The surface this nanobody covers is made of helices and the loops beside them, with acidic side chains set among prolines, alanines and larger nonpolar residues. It belongs to a DUF6291 domain-containing protein from Eubacteriales, and the sequence used here may be just one domain of it.

Target sequence: MAQKKSFLVYFDNYPMVQALPLEQRGLLLTALFEYGMAAGEPDSPSIPEILEAFPAMTEETRMACLFMCSNIHRDTQRWLGRQAAQERRRTGQGSGPETGERTYQARDVLAQIRQDLAHRWEVE

Starting nanobody: QWQLVESGGGLVQAGGSLRLSCTASGFTFSLRAMGWYRQTAGNEREWVAFISHLGAPQYADSVKGRFTISRDNAKNTVYLQMNSLKPEDTAVYYCAAASPRAGDFSWGQGTPVTVSS

Predicted complex (target, then binder):
């Protein structure tokens, strides 16, 4: 199975990054790579787990990380859907996409974004 | 069932060294961030060191330059090398694994460390 080799960083994220001290940008970049490289693997770290793995982040860095990881999550799920469709055509199977996981994760991510904008913190 | 078992605690004089170990089972160790927290009586657990699943270490300011965290994915083990110990380092040290669920850590039972002056 092919593995996704990149993730997008959106220009709209830069004001959040620009507001951070350079050391915090280093933590942020590291967390983004660690999340993005594992995203799409079974049992991969969740966004809350990534935030817990980087306790030296400030609140502002955690907010930027949450937003940027949620973009990576959505892009990764779209990429996986395309890969599954290609694999079905190759094998001649017309089975539907994998169950449920994308829907639950997307809802959780949206809830985190809403909570972060309102309270600047993860709901959980 | 996630299990974390700490070892290596004990009594040591100030300026001494200890190495803590934590062996994990029940989960995909190479995909989990691992770390160490400590707790003194009457206080919250305080993070000490954390190592990401890809090996990026982070340290609390109070231990930078004295403590080194490492991991061995082949042995499902995380280590904390504690050098130049101070009486202020006296605590129960807990191994922690970042949990995919709800912002909780999975914890070991703790290993006590006493640093005498």

Residues are numbered sequentially along each chain, not by an antibody scheme, and CDR1, CDR2 and CDR3 are the nanobody's binding loops. All the structures and binding effects described here are computed, and none has been measured. Each mutant is made from, and compared with, the best design so far, called the working design.

## Arginine at 56

Arginine in place of Ala56, in CDR2, is predicted to destabilize the complex severely. The alanine only grazes the target's Thr30 and Glu34, and with arginine the nanobody has no reliable placement. A positive charge near a glutamate looks attractive, but this side chain is probably too long for the space. Alanine stays.

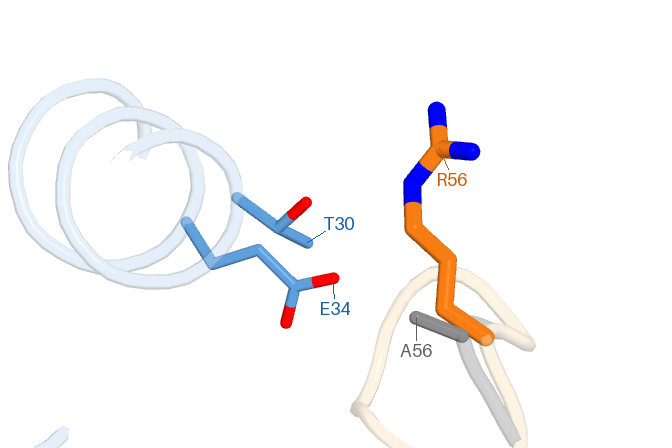
Arginine (orange) in place of Ala56 (gray), overlaid on the working design's pose beside the target's Thr30 and Glu34 (blue). The close-ups each come from a single predicted structure, whose polar contacts are dashed; the discussion ignores those that don't recur across predictions.

## Tryptophan at 58

With tryptophan in place of Gln58, in CDR2, computed binding goes down sharply. The glutamine rests against the target's Leu27 and Phe54 and hydrogen bonds to the target backbone at Ala53 and Ala56. How the mutant would sit is uncertain. A bulky indole probably cannot reproduce the bonds of a slender amide, and glutamine is kept.

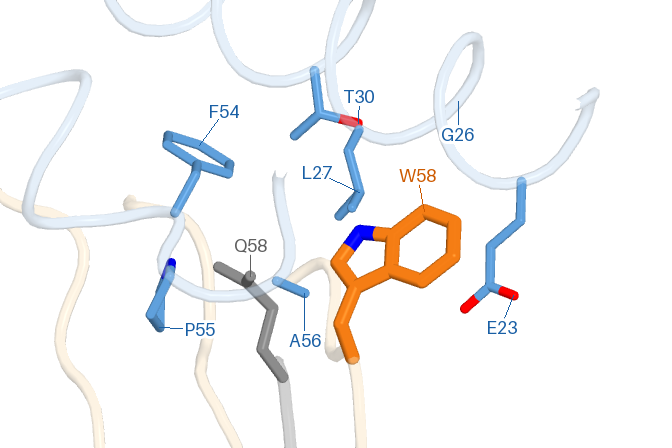
Tryptophan in place of Gln58, with target residues including Leu27, Phe54, Pro55 and Ala56.

## Asparagine at 100

The mutant with asparagine in place of Pro100, in CDR3, is expected to be a much weaker binder. The proline's backbone hydrogen bonds to the target's Ser46, while the mutant has no dependable binding mode. Asparagine has the same backbone carbonyl, so what goes missing may be the ring's restraint on loop shape. Proline remains.

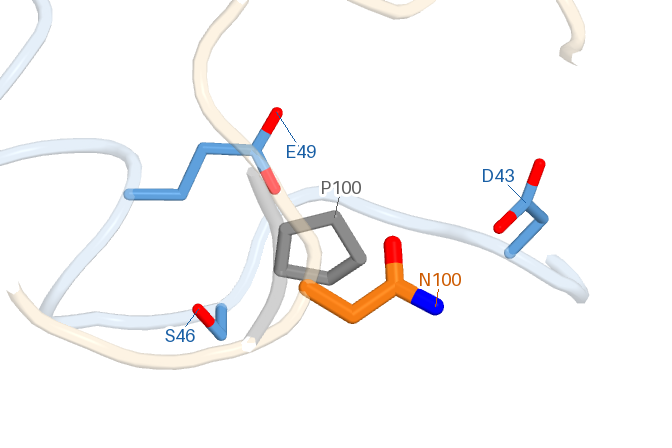
Asparagine in place of Pro100, overlaid on the working design's pose near the target's Asp43, Ser46 and Glu49.

## Threonine at 99

Threonine in place of Ser99, in CDR3, is predicted to stabilize the complex. The serine only brushes the target's Glu49 and Glu52, and the threonine only brushes Glu49. Next door, the nanobody's Ala98 stops packing against that glutamate. These contacts do not explain the gain. The mutant becomes the working design, and Thr99 is carried forward.

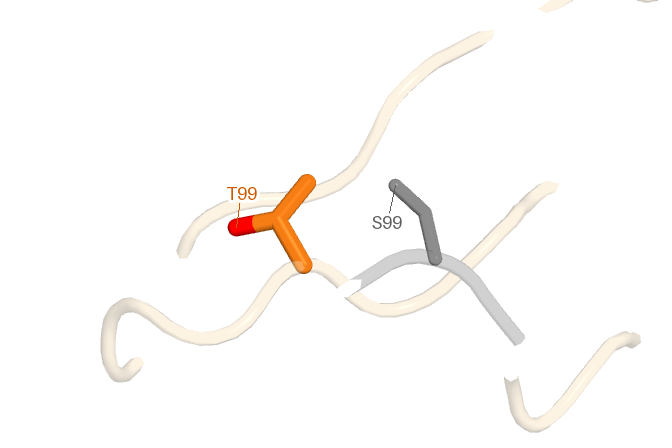
Threonine in place of Ser99, with no target residue close enough to be drawn.

## Tyrosine at 28

Tyrosine in place of Thr28, in CDR1, sends computed binding far down. The threonine hydrogen bonds to the target's Asp43, and the mutant cannot be placed with confidence. Tyrosine also has a hydroxyl, but carries it at the far end of a ring, probably beyond the spot where it could make the same bond. The edit is dropped.

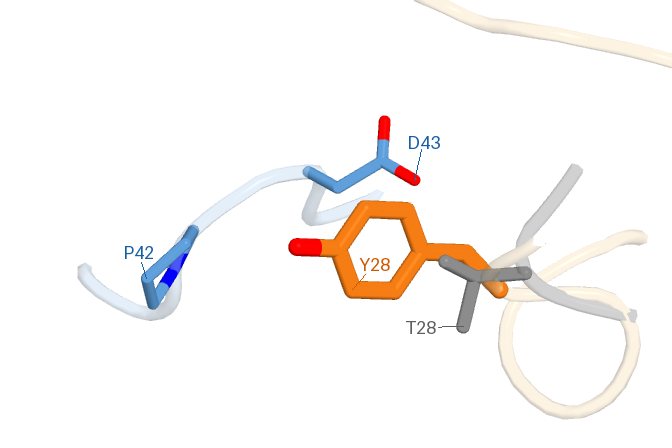
Tyrosine in place of Thr28, overlaid on the working design's pose beside the target's Pro42 and Asp43.

## Phenylalanine at 100

With phenylalanine in place of Pro100, the nanobody is expected to be a far weaker binder. The arrangement in which this CDR3 backbone bonds to the target's Ser46 gives way to an uncertain one. A polar and an aromatic replacement both fare badly, which suggests that proline's own geometry matters. The working design keeps it.

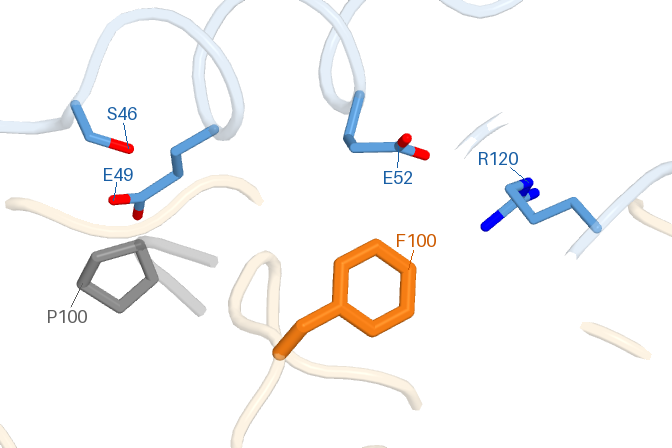
Phenylalanine in place of Pro100, overlaid on the working design's pose with the target's Ser46, Glu49, Glu52 and Arg120.

## Arginine at 52

Arginine in place of Ser52, in CDR2, is predicted to destabilize the complex greatly. The serine hydrogen bonds to the target's Glu34 and lies against its Phe54. No convincing fit emerges for the mutant. Arginine could in principle pair with the glutamate, but likely has no room to do so. Serine stays.

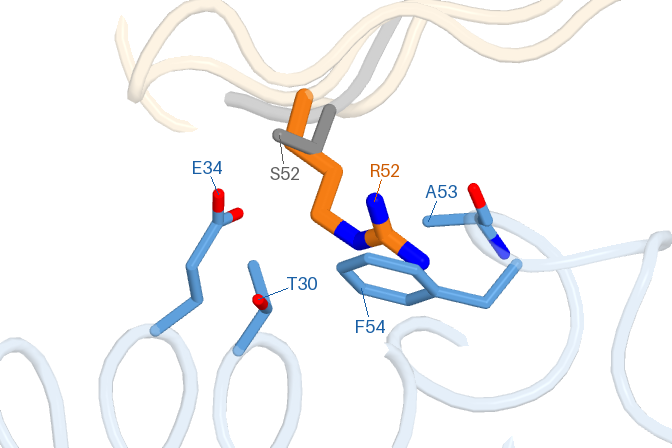
Arginine in place of Ser52, overlaid on the working design's pose among the target's Thr30, Glu34, Ala53 and Phe54.

## Glutamine at 32

With glutamine in place of Arg32, in CDR1, computed binding drops steeply. The arginine forms salt bridges with the target's Asp43 and Glu49, bonds to the backbone of the former and packs against the latter. The mutant's position is unresolved. Glutamine is shorter and neutral, so it plausibly lacks both the reach and the charge for this acidic patch. Arginine is retained.

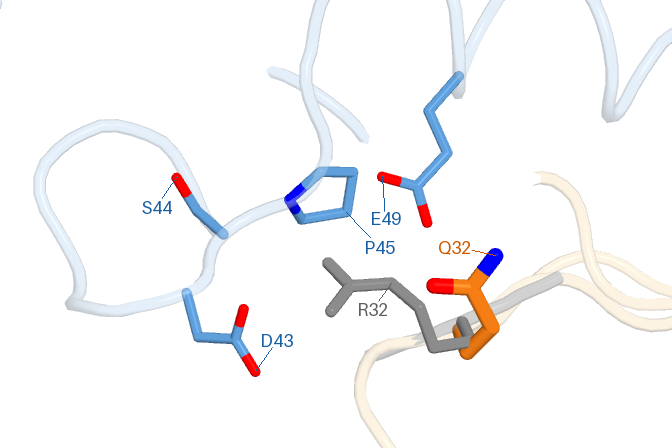
Glutamine in place of Arg32, overlaid on the working design's pose near the target's Asp43, Ser44, Pro45 and Glu49.

## Asparagine at 56

Asparagine in place of Ala56 leaves computed binding about level. In the working design, this CDR2 alanine leans on the target's Phe54. Asparagine instead packs against the target's Thr30 and hydrogen bonds to its Glu34.

Elsewhere, the backbone of the nanobody's His53 gains a bond to that glutamate, while the nanobody's Phe50 loses its packing against the target's Pro55. The gains and losses may simply cancel, and the edit is not adopted.

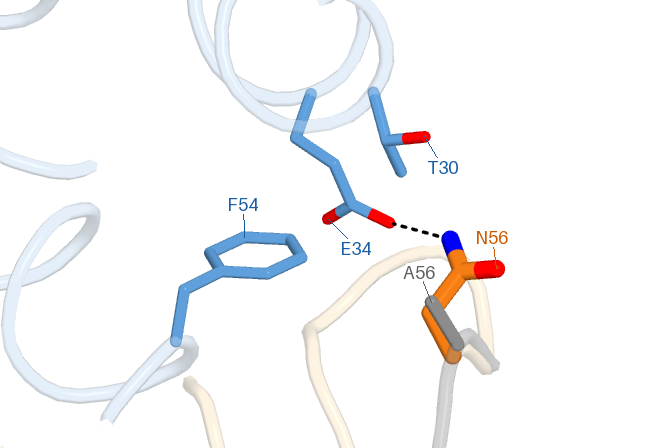
Asparagine in place of Ala56, with the target's Thr30, Glu34 and Phe54.

## Glycine at 101

A nanobody with glycine in place of Arg101, in CDR3, is expected to be a much weaker binder. The arginine hardly meets the target's Pro48, and the glycine hardly meets its Glu52. Yet the nanobody shifts, and its Ala102 and Phe105 lose their packing against the target's Pro48 and Glu52, respectively. Glycine's flexibility may unsettle the loop that positions them. Arginine stays.

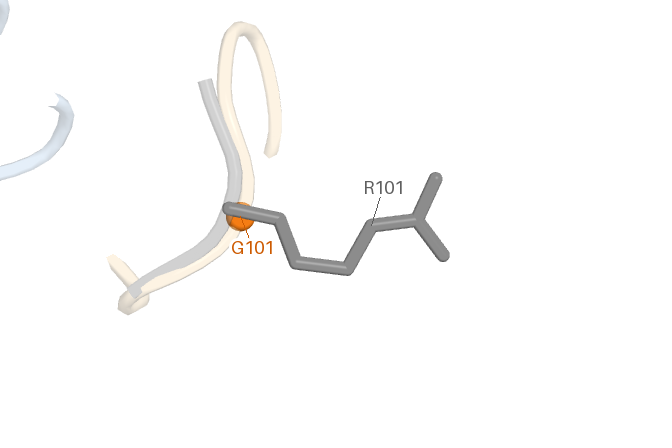
Glycine in place of Arg101, with no target residue near enough to appear.

## Tyrosine at 50

Tyrosine in place of Phe50, in CDR2, is predicted to destabilize the complex badly. The phenylalanine ring lies against the target's Ala53 and Pro55, whereas the mutant has no well-defined fit. The only addition is a hydroxyl, which may find neither space nor a bonding partner on this nonpolar patch. Phenylalanine is kept.

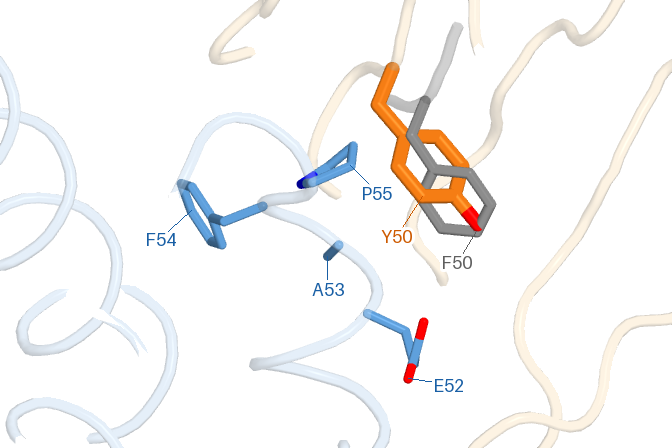
Tyrosine in place of Phe50, beside the target's Glu52, Ala53, Phe54 and Pro55.

## Histidine at 52

With histidine in place of Ser52, computed binding goes down a long way. Serine bonds to the target's Glu34 while tucked against its Phe54, and histidine yields no trustworthy arrangement. Like arginine, it can donate a hydrogen bond but is much larger than serine, so size is the likely problem at this CDR2 position. The working design is unchanged.

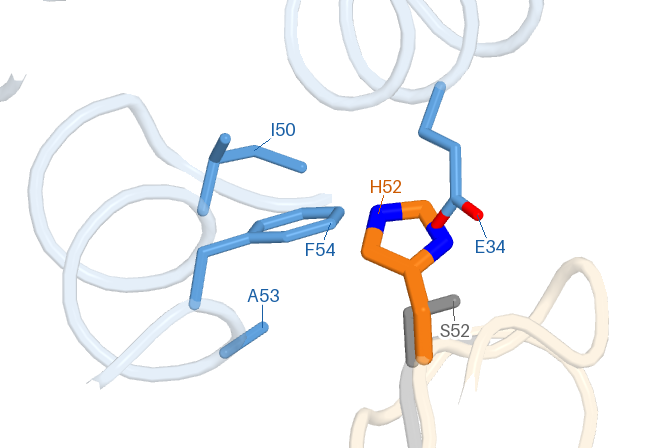
Histidine in place of Ser52, overlaid on the working design's pose among the target's Glu34, Ile50, Ala53 and Phe54.

## Asparagine at 54

Asparagine in place of Leu54, in CDR2, is expected to make a far weaker binder. The leucine packs against the target's Glu34 and Met37, and the mutant's placement is unclear. Asparagine branches at the same point as leucine but ends in a polar amide, probably a poor partner for methionine. Leucine remains.

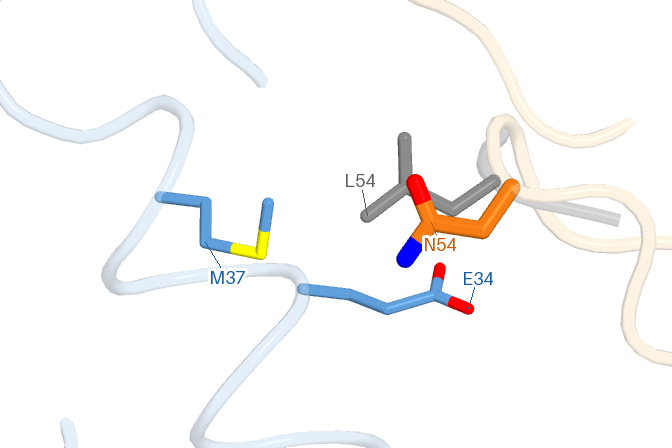
Asparagine in place of Leu54, overlaid on the working design's pose next to the target's Glu34 and Met37.

## Valine at 54

Valine in place of Leu54 is predicted to destabilize the complex heavily. No reliable structure shows what would replace leucine's contacts with the target's Glu34 and Met37. Nonpolar character alone seems insufficient: valine is shorter and branches closer to the backbone, so it may not reach the same surface. This edit is set aside.

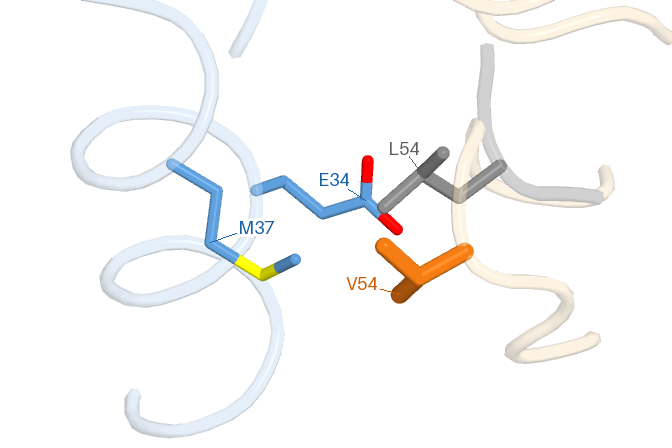
Valine in place of Leu54, with the target's Glu34 and Met37.

## Phenylalanine at 53

With phenylalanine in place of His53, in CDR2, computed binding is essentially unchanged. The histidine packs against the target's Glu34 and Pro45 and hydrogen bonds to that glutamate's backbone. Phenylalanine nestles against the target's Pro45, Ile50 and Ala53, and uses its own backbone to bond to Glu34.

Meanwhile, the target's Asp43 loses its hydrogen bonds with the nanobody's Thr28 and Arg32, along with its salt bridge to that arginine. The added nonpolar packing may offset these losses. Histidine stays in the working design.

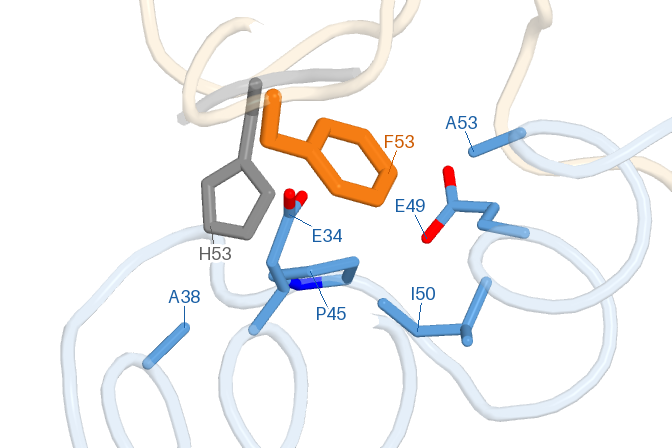
Phenylalanine in place of His53, with target residues including Glu34, Pro45, Ile50 and Ala53.

## Threonine at 54

The mutant with threonine in place of Leu54 is expected to be a much weaker binder. Where leucine rests on the target's Glu34 and Met37, threonine gives no settled fit. It is short like valine and polar like asparagine, and together these results suggest that the position needs both reach and a nonpolar tip. Leucine is kept.

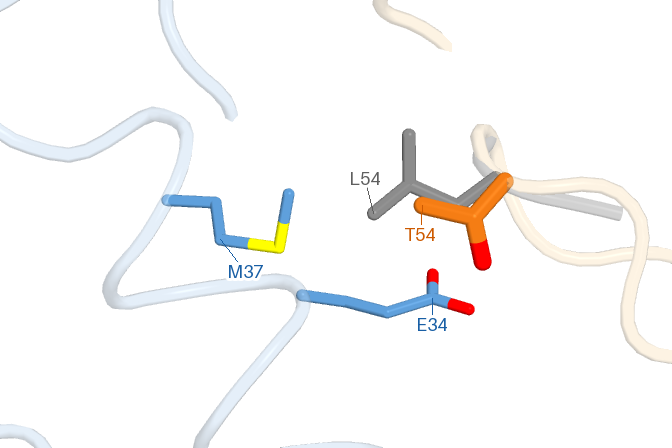
Threonine in place of Leu54, overlaid on the working design's pose by the target's Glu34 and Met37.

## Threonine at 56

With threonine in place of Ala56, computed binding goes up. Threonine preserves the alanine's packing against the target's Phe54, adds packing against its Thr30 and hydrogen bonds to its Glu34. The nanobody's His53 does lose its bond to that glutamate's backbone.

Asparagine makes similar new contacts but gives up the phenylalanine, and arginine appears too large. Threonine's compact pairing of a methyl and a hydroxyl may let it serve nonpolar and acidic neighbors at once. Thr56 joins Thr99 in the working design.

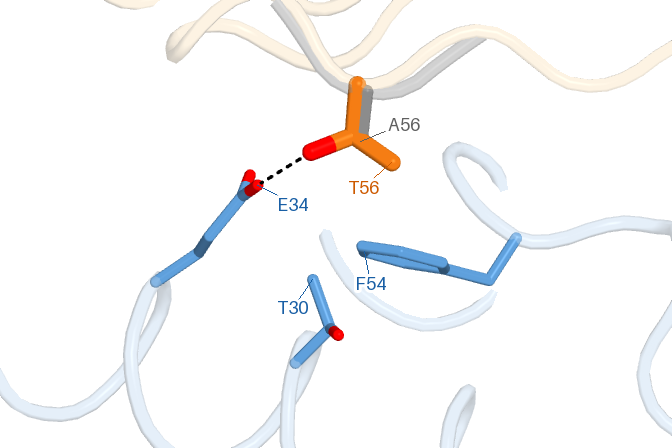
Threonine in place of Ala56, with the target's Thr30, Glu34 and Phe54.

## Proline at 98

Proline in place of Ala98, in CDR3, is predicted to leave the complex about as stable as before. The alanine only skims the target's Glu49 and Glu52, while proline packs against both. The nanobody's Pro100 also comes to rest on Glu49, and its Leu54 gains a backbone hydrogen bond to the target's Glu34, but its His53 stops packing against the target's Pro45. The contacts alone do not explain why there is no net gain. Alanine stays.

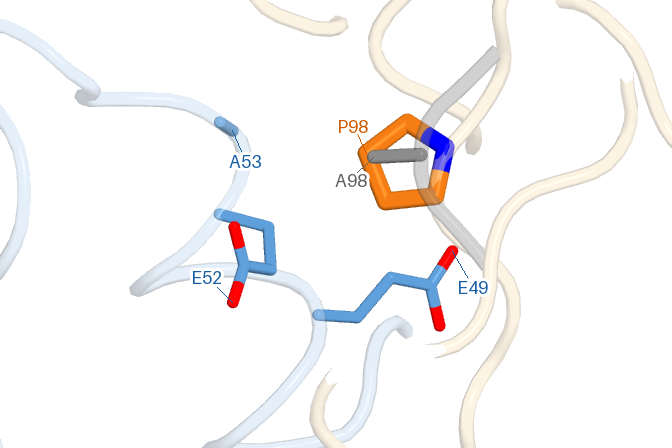
Proline in place of Ala98, near the target's Glu49, Glu52 and Ala53.

## What this target wants

The best design in the series has threonine in place of Ala56 and threonine in place of Ser99. It is expected to be a much stronger binder than the starting nanobody, although its interface is predicted with only moderate confidence.

Its sequence is: QWQLVESGGGLVQAGGSLRLSCTASGFTFSLRAMGWYRQTAGNEREWVAFISHLGTPQYADSVKGRFTISRDNAKNTVYLQMNSLKPEDTAVYYCAAATPRAGDFSWGQGTPVTVSS

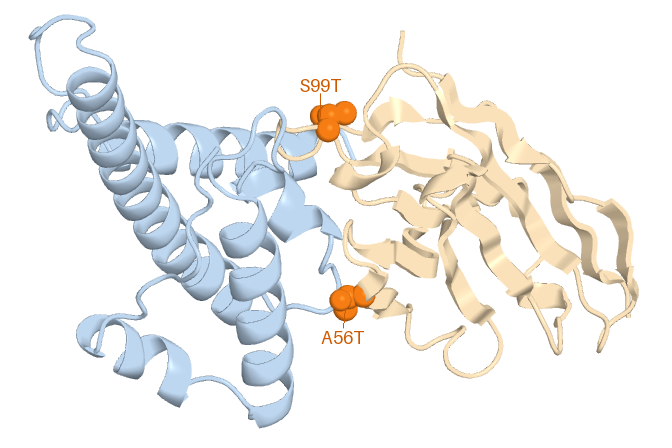
The whole final complex, with the target in pale blue, the nanobody in pale orange and the side chains that differ from the start as orange spheres.

In CDR1, the predictions favor a long, positive arginine at 32, facing the target's Asp43 and Glu49, and a small hydrogen-bonding threonine at 28. Their bonds to Asp43 may be negotiable when packing improves elsewhere, as in the mutant with phenylalanine at 53, which fares about as well as histidine.

In CDR2, they favor small hydroxyl side chains around the target's Glu34 and Phe54: serine at nanobody position 52 and threonine at 56. Alongside these, position 54 suits leucine's nonpolar reach toward the target's Met37, position 50 suits a plain phenyl ring against the target's Ala53 and Pro55, and position 58 suits a glutamine that bonds to the target backbone.

In CDR3, loop shape appears to matter, since the hydrogen bonds to the target's Ser46 and Glu52 come from the nanobody's backbone. The predictions favor proline at 100, and also threonine over serine at 99 and arginine over glycine at 101, even though those two positions scarcely touch the target.

What they disfavor is large side chains at nanobody positions 28, 52, 56 and 58, an added hydroxyl at 50, a shorter or polar residue at 54, loss of the charge at 32, and edits likely to loosen CDR3.